The target was a protein annotated as polyketide cyclase / dehydrase and lipid transport.

Target sequence: MKKIILSLLMLTSFSAYKANAQMGAAQKVKWDIEKEADINMELDAVWDVFQNNELLKKASDGYVSAIEVIDANMPISRKIGFSNGGNRLENITQNEAHNKLIAIDFVDSNLPKGIKAAQYAIFFKANGSKTNVKWRALVSGDSDAKQALVKQLTAEFDSYAAGLEKMTKKSIPAVRMN

Starting minibinder sequence: QNSRRDFLRQLYQQFVRLLQRIEKASQKSPGNSAERKRFKRIRSRLVSFLFILDKFLDEMEEEEQ

A model of the two together, with the target as the first chain:
């Protein structure tokens, strides 16, 4: 499998290189969501919130009402319930503790109407005593359906960032002078 | 080190082009077909590679700053 994938990539690269070497240098994925937040919490603590469904729900500050594990074997399947109604079935396809990367696919049987596919990833990186968290998402589907899902996902990611910041502010000691 | 970054950037761009081709081909496939399910699976794996490559390229650019 890996050798076949490498061979396919080499053949694809050769053909595209020949046709578009000068013109293709600037191509990038047009991510539908690119969110970044610096959290005043150390890396391992932020990572642990995203590893614990009850902590993650708490970090959403009421936006996420329930997280149910459907299958604990990789890819882990879980159901996310939202306080405004609705739910999402998702598979955690990567949960890389060494690389601090979580990748998630939407389950095809539970996709919103007009959505053909949706995926997102969360990246965690130390920034001194703080943590930089990045969310990137790619959504495929009808324009109105895609726009609605991007809005919902953005609100969810915003809720995690805001909730994490609330946790750090409540933990900051009164000894700070400024 | 620069040659590794250039190789990874070129690989990233090839994966972006492949993703565009897969999305085009998927639009022409009949809905709910086995072929469409295969395209979705290939797309999912390709996007997962793009997440990783995007992370590595960002980290290499930051290290050069």
């Amino acid at each position: 499998m890996k050798k076949i994938i490498l061979s396919l990539l080499m053949l694809t690269s050769f053909s595209a290189y020949k046709a578009n070497a000068q013109m293709g240098a600037a191509q990038k994925v047009k991510w539908d969501i690119e969110k970044e937040a610096d959290i005043n919490m150390e890396l391992d603590a932020v990572w642990d919130v995203f590893q614990n469904n009850e902590l993650l729900k708490k970090a959403s500050d009421g936006y996420v009402s329930a997280i149910e594990v459907i299958d604990a074997n990789m890819p882990i399947s879980r159901k996310i319930g939202f306080s405004n109604g609705g739910n999402r079935l998702e598979n955690i396809t990567q949960n890389e503790a060494h690389n601090k990367l979580i990748a998630i696919d939407f389950v095809d049987s539970n996709l919103p109407k007009g959505i053909k596919a949706a995926q997102y990833a969360i990246f965690f990186k130390a920034n001194g005593s703080k943590t930089n968290v990045k969310w990137r998402a790619l959504v495929s589907g009808d324009s109105d359906a895609k726009q609605a899902l991007v809005k919902q996902l953005t609100a969810e990611f915003d809720s995690y960032a805001a909730g994490l910041e609330k946790m750090t502010k409540k933990s900051i000691p009164a000894v700070r002078m400024n | 080190q620069n040659s590794r970054r250039d190789f990874l950037r070129q690989l990233y761009q090839q994966f972006v082009r492949l993703l565009q081709r897969i999305e085009k081909a998927s639009q022409k496939s009949p809905g709910n077909s086995a072929e469409r399910k295969r395209f979705k699976r290939i797309r999912s794996r390709l996007v997962s590679f793009l997440f990783i490559l995007d992370k590595f390229l960002d980290e290499m650019e930051e290290e050069e700053q």

Nothing here was measured, as all structures and binding outcomes were computational predictions.

The first design combined Q20->Y in the binder's first helix with V47->A in its second. Under these mutations, predicted affinity moved downward, leaving the starting binder as the current lead. Q20 had only grazed target Q27, whereas V47 had rested against target Q119 and L138. The variant could not be placed reliably on the target, so its contacts were unknown, and neither mutation could be blamed alone.

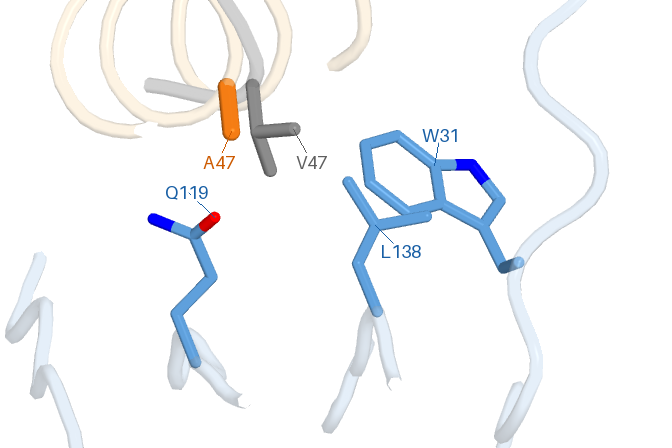
V47->A is shown with target W31, Q119 and L138, with the old side chain in gray, the new one in orange and target residues in blue. Dashes in these pictures mark polar contacts in a single prediction; only those that persist from model to model count as bonds in the text.

Carrying F51->I in the second helix, the binder formed a predicted interaction weaker than that of the current lead. The phenylalanine had lain against target W31, Q119, Y120, A121, F123 and R136. Isoleucine kept only W31, A121 and F123, and the binder shifted, with its Q13 no longer packing against target Q27. A small branched side chain probably could not cover these strands as a broad aromatic ring did.

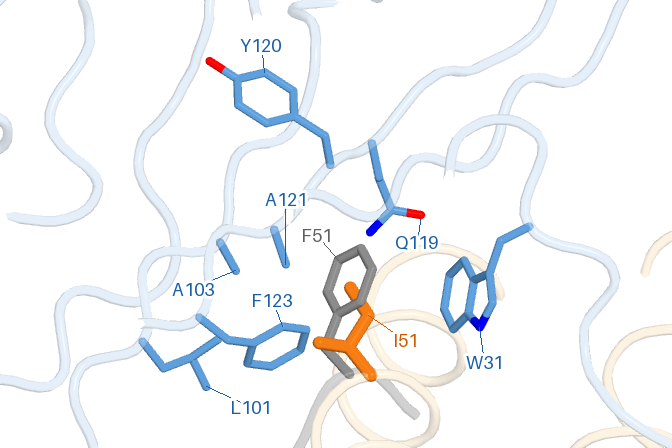
F51->I is shown among target residues including W31, Q119, Y120, A121 and F123.

With V47->A introduced alone, the computed affinity fell. Alanine scarcely reached target Q119 and L138, and the backbone of binder S44 lost its hydrogen bond to Q119. New hydrogen bonds from binder E23 to target S140 and from binder S48 to target Q94 did not compensate. Valine's methyl groups apparently filled useful space, and their removal may also have hurt the first design.

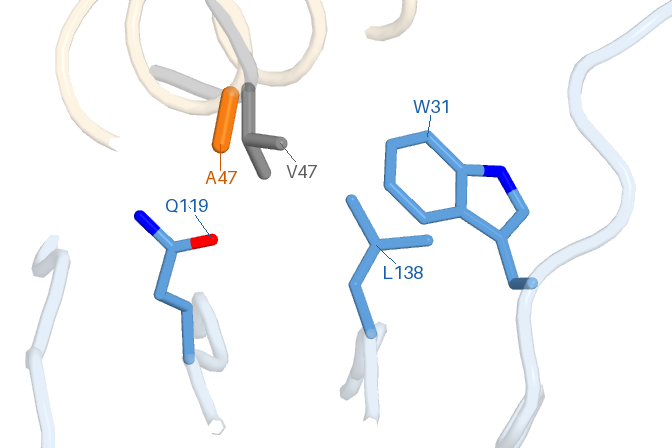
V47->A is shown beside target W31, Q119 and L138.

Under Q13->Y in the first helix, predicted affinity hardly moved, and the mutation was not kept. Glutamine had hydrogen-bonded to the backbone of target G24 and leaned on the loop residue Q27. Tyrosine preserved the packing without the bond, suggesting that this bond was worth little or that the ring made up for it.

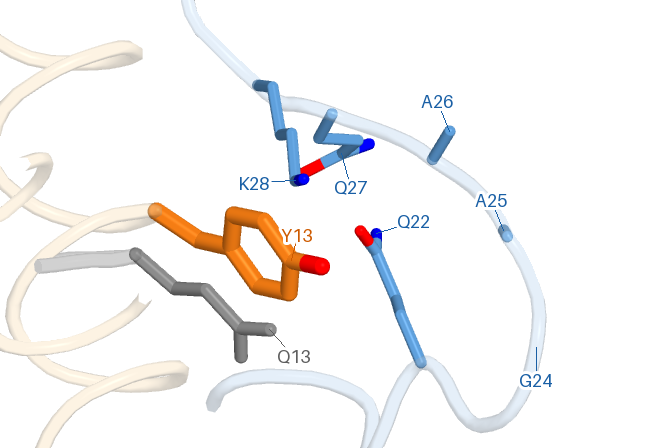
Q13->Y is shown with target Q22 and G24 through K28.

Carrying Q14->D in the first helix and S48->T in the second, the binder roughly matched the current lead in modelled binding, and the pair was set aside. Position 14 traded a glancing contact with target A16 for one with S15. S48 had skimmed target T93, Q94 and Q119, while threonine, with its extra methyl group, settled against Q94. That closer fit brought no evident net benefit in this pairing.

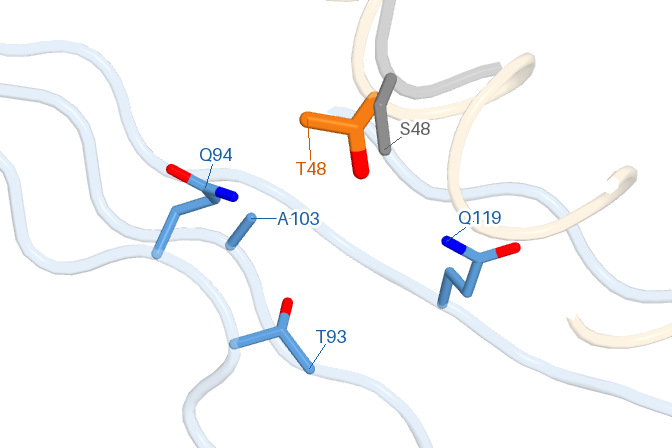
S48->T is shown with target T93, Q94, A103 and Q119.

With L11->M introduced in the first helix, predicted affinity held steady, and leucine stayed. Neither side chain made a consistent contact with the target. Nearby, binder Q13 moved its packing from target Q27 to A26. Exchanging similar hydrophobic residues at a position so loosely engaged seemed to matter little.

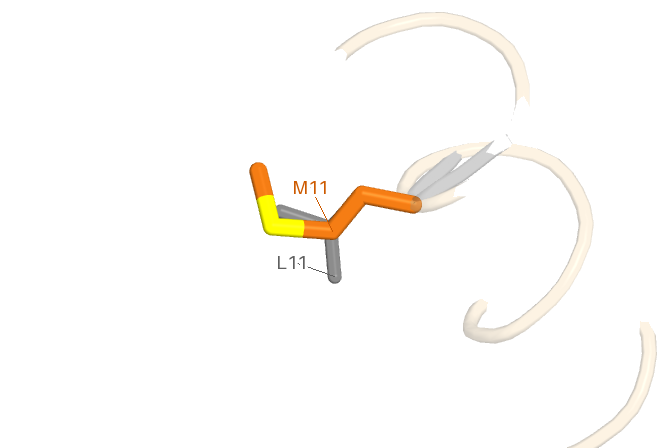
L11->M is shown with the old binder laid onto the new pose and no target residue near enough to draw.

Under Q14->M, computed affinity stayed about level, and the current lead was retained. Glutamine had only brushed target A16, and methionine found no lasting partner, although the binder shifted position. Together with the earlier aspartate, this suggested that position 14 contributed little.

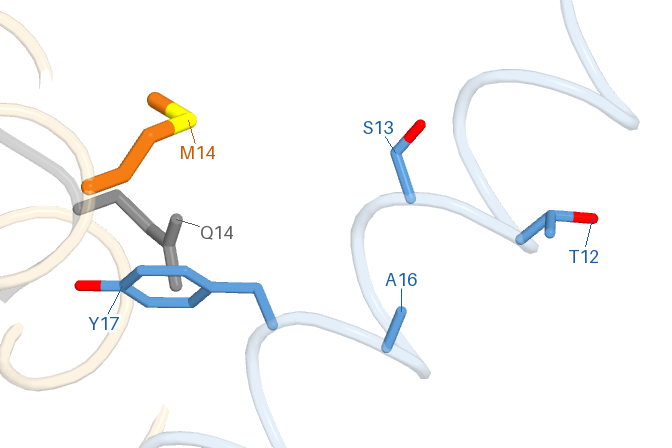
Q14->M is shown near target T12, S13, A16 and Y17.

Carrying R43->F and L50->W, both in the second helix, the binder was predicted to interact far more weakly than the current lead. R43 had hydrogen-bonded to target Q119, and L50 had sat against target V29. No dependable arrangement of the new complex emerged. Phenylalanine could not supply arginine's polar interactions, and tryptophan may have been too bulky beside V29, but these possibilities were not separated.

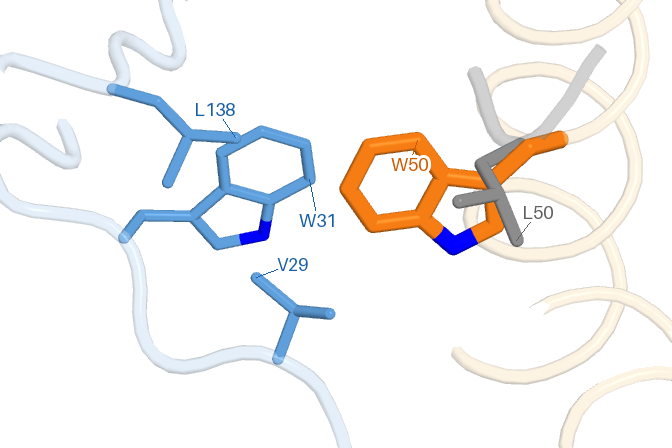
L50->W is shown with target V29, W31 and L138.

With R43->L and D58->P introduced in the second helix, predicted affinity fell sharply. The mutations removed the side chains that had formed a hydrogen bond to target Q119 and a salt bridge to target R136, respectively, and the variant's placement was too uncertain to interpret. Proline, lacking the backbone NH used in helical hydrogen bonding, may also have disturbed the helix. Either mutation could have been responsible.

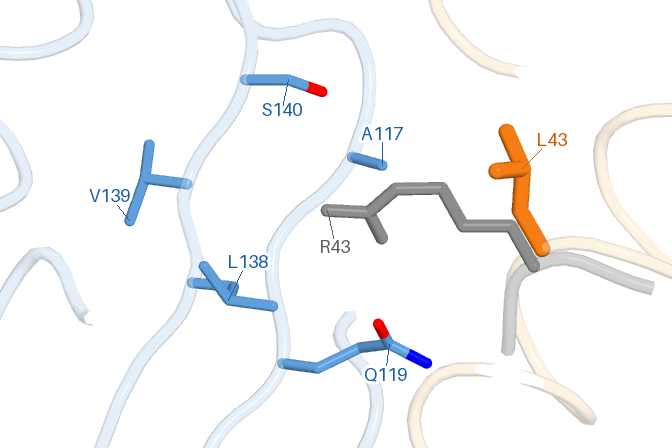
R43->L is shown with target A117, Q119, L138, V139 and S140.

Under S44->T and E62->I in the second helix, modelled affinity was essentially unmoved, and neither was adopted. Threonine lost serine's side-chain hydrogen bonds to target D105 and Q119, but kept the backbone bond to Q119 and packed against that residue. Isoleucine gave up the salt bridge to target K125 and made only faint contact with it. Meanwhile, binder K40 gained salt bridges to target D105 and D108, which may have offset the losses.

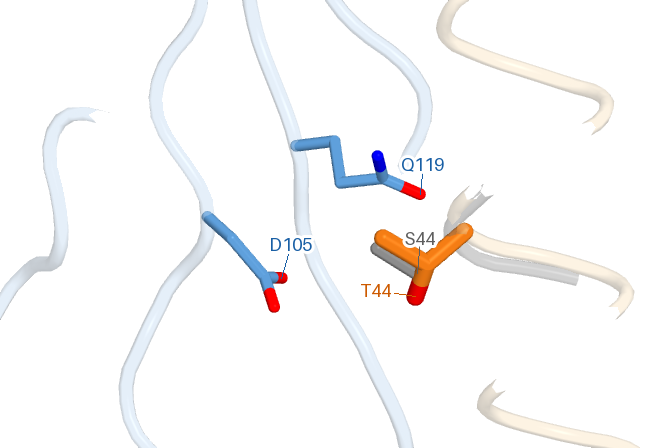
S44->T is shown beside target D105 and Q119.

Carrying K55->N in the second helix, the binder formed a stronger predicted interaction, and this design became the current lead. Asparagine retained lysine's packing against target F123 and added a hydrogen bond to target K134. A neutral amide plausibly suited the neighborhood of target K134 and R136 better than another positive charge did.

The effects also spread along the interface. Binder K40 gained a salt bridge to target D108 and binder Q13 gained packing against target A26, while binder R43 lost its bond to target Q119 and binder F51 its packing against target F123. The gain thus belonged to a single mutation, though not necessarily to a single contact.

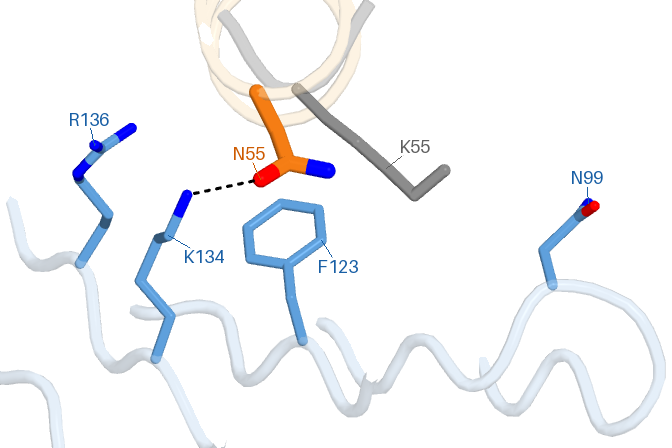
K55->N is shown with target N99, F123, K134 and R136.

With R43->F and F51->Y introduced into this new lead, computed affinity fell steeply. R43 had been only lightly touching target A117, Q119, L138 and S140, whereas F51 had nestled against W31, Q119, Y120, A121, R136 and A137. The variant gave no trustworthy binding geometry. Burying tyrosine's hydroxyl may have been costly. However, every design that replaced R43 had fared far worse, always alongside another mutation, so the cause remained open.

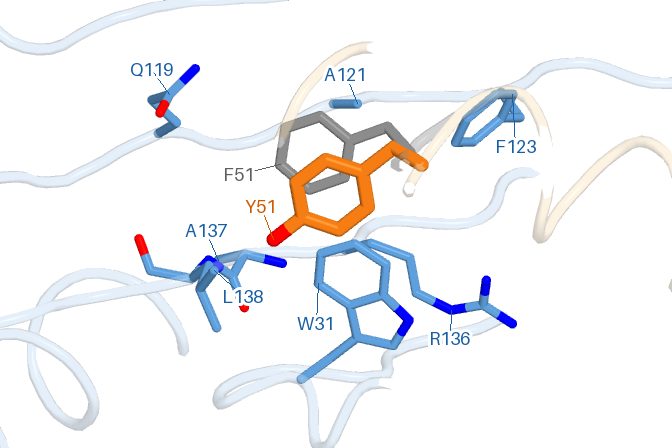
F51->Y is shown with the variant laid onto the earlier design's pose, among target residues including W31, Q119, A121 and R136.

Under S44->N and S48->T, predicted affinity moved upward, and both joined N55 in the current lead. Asparagine gave up serine's hydrogen bond to target D105, kept the backbone bond to target Q119 and added packing against it. Threonine preserved the hydrogen bond that S48 was by then making to Q119. Elsewhere, binder R43 regained its bond to Q119, binder E59 came to rest against target K125, and binder L50 lost its packing against target V29.

Slightly larger polar side chains seemed to fit more closely around Q119. S48->T had made no clear difference when paired with Q14->D, but that was in another background, so the credit could not go to N44 alone.

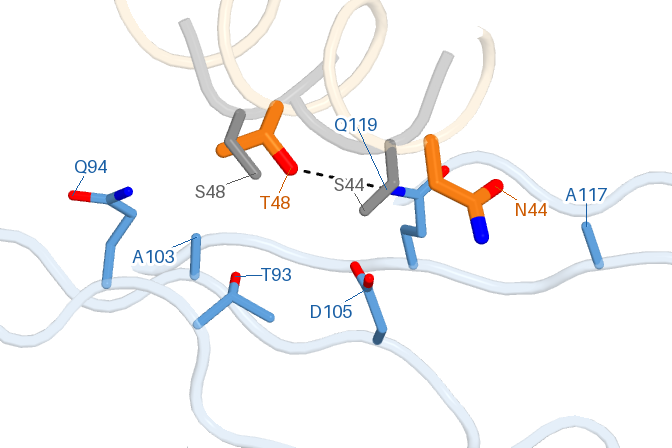
S44->N and S48->T are shown with target T93, Q94, A103, D105, A117 and Q119.

Carrying F7->L in the first helix and N44->Y in the second, the binder formed a predicted interaction comparable to that of the current lead, which stayed in place. Position 7 had no persistent target contact before or after. Tyrosine kept the backbone bond to target Q119, spread across D105, D108, A117 and Q119, and hydrogen-bonded to D108, while binder R43 lost its bond to Q119. The wider footprint may simply have exchanged one set of interactions for another of similar value.

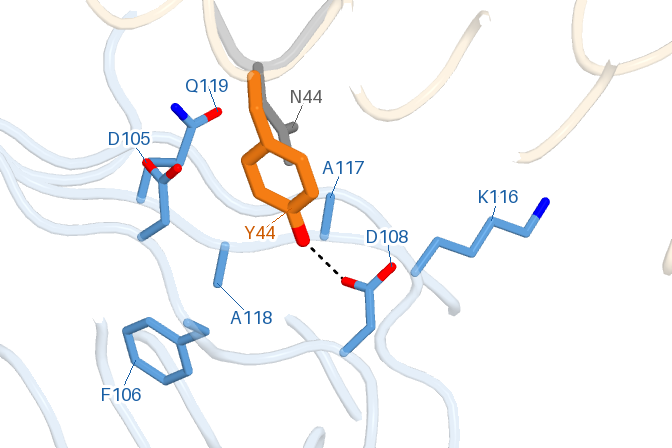
N44->Y is shown among target residues including D105, D108, A117 and Q119.

With R5->I introduced early in the first helix, modelled affinity held steady, and the mutation was left behind. Neither residue engaged the target consistently, which probably explained the tolerance. The binder shifted and its D58 gained a salt bridge to target K134, without an evident advantage.

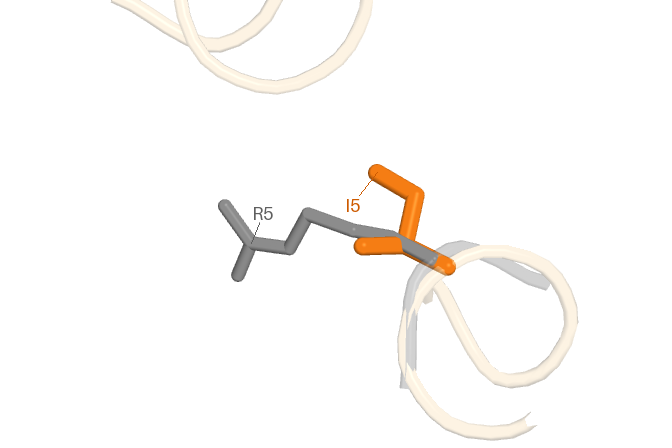
R5->I is shown with no target residue close enough to draw.

Under L11->N, predicted affinity did not move appreciably, and leucine was retained. In the current lead, L11 lay against target L9, whereas asparagine only grazed target S13 and A16. Giving up this hydrophobic contact at no clear cost suggested that it was peripheral.

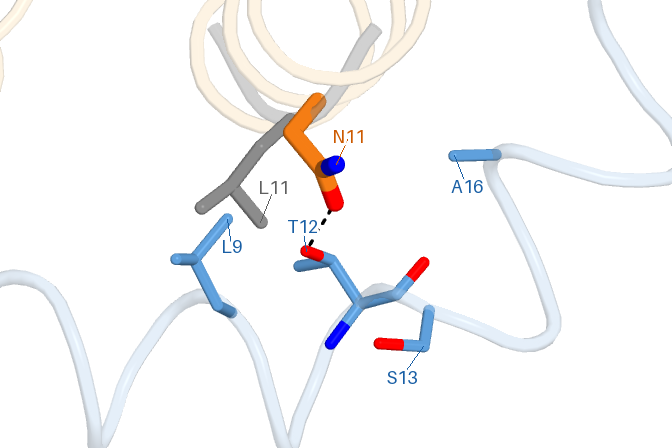
L11->N is shown with target L9, T12, S13 and A16.

The best design overall carried S44->N, S48->T and K55->N. It was predicted to bind far better than the starting binder, and its interface was modelled with confidence.

Final sequence: QNSRRDFLRQLYQQFVRLLQRIEKASQKSPGNSAERKRFKRIRNRLVTFLFILDNFLDEMEEEEQ

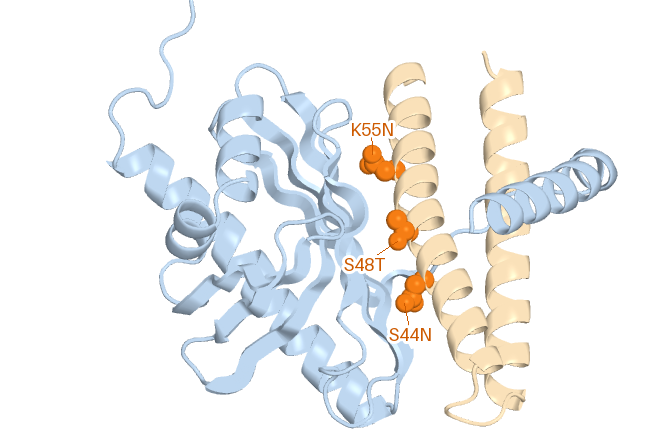
The whole final complex is shown with the target in pale blue, the binder in pale orange and the side chains changed by S44->N, S48->T and K55->N as orange spheres.

For this target, the predictions favored a second helix lying across the strands with a well-filled hydrophobic center. That meant an aromatic ring at binder position 51, where phenylalanine met target W31, Q119 through A121 and R136, and valine rather than alanine at 47, against Q119 and L138. Around this center they favored neutral polar side chains: binder N44 and T48 as a pair around target Q119, and binder N55 beside target F123 and K134.

Complementary charges flanked the center, with binder K40 meeting target D108, and binder D54, D58 and E62 meeting the target's basic K28, R136, K125 and K134. Their individual worth was not isolated, and E62 was replaced in one paired design without net loss. The first helix added contacts such as binder Y12 against target K28 and V29, but the mutations tried at 5, 7, 11, 13 and 14 changed little. The predictions argued against shrinking binder V47 or F51 and against keeping lysine at 55. Less certainly, because these appeared only in pairs, they discouraged a hydrophobic replacement for R43, tryptophan at 50, tyrosine at 51 and proline at 58.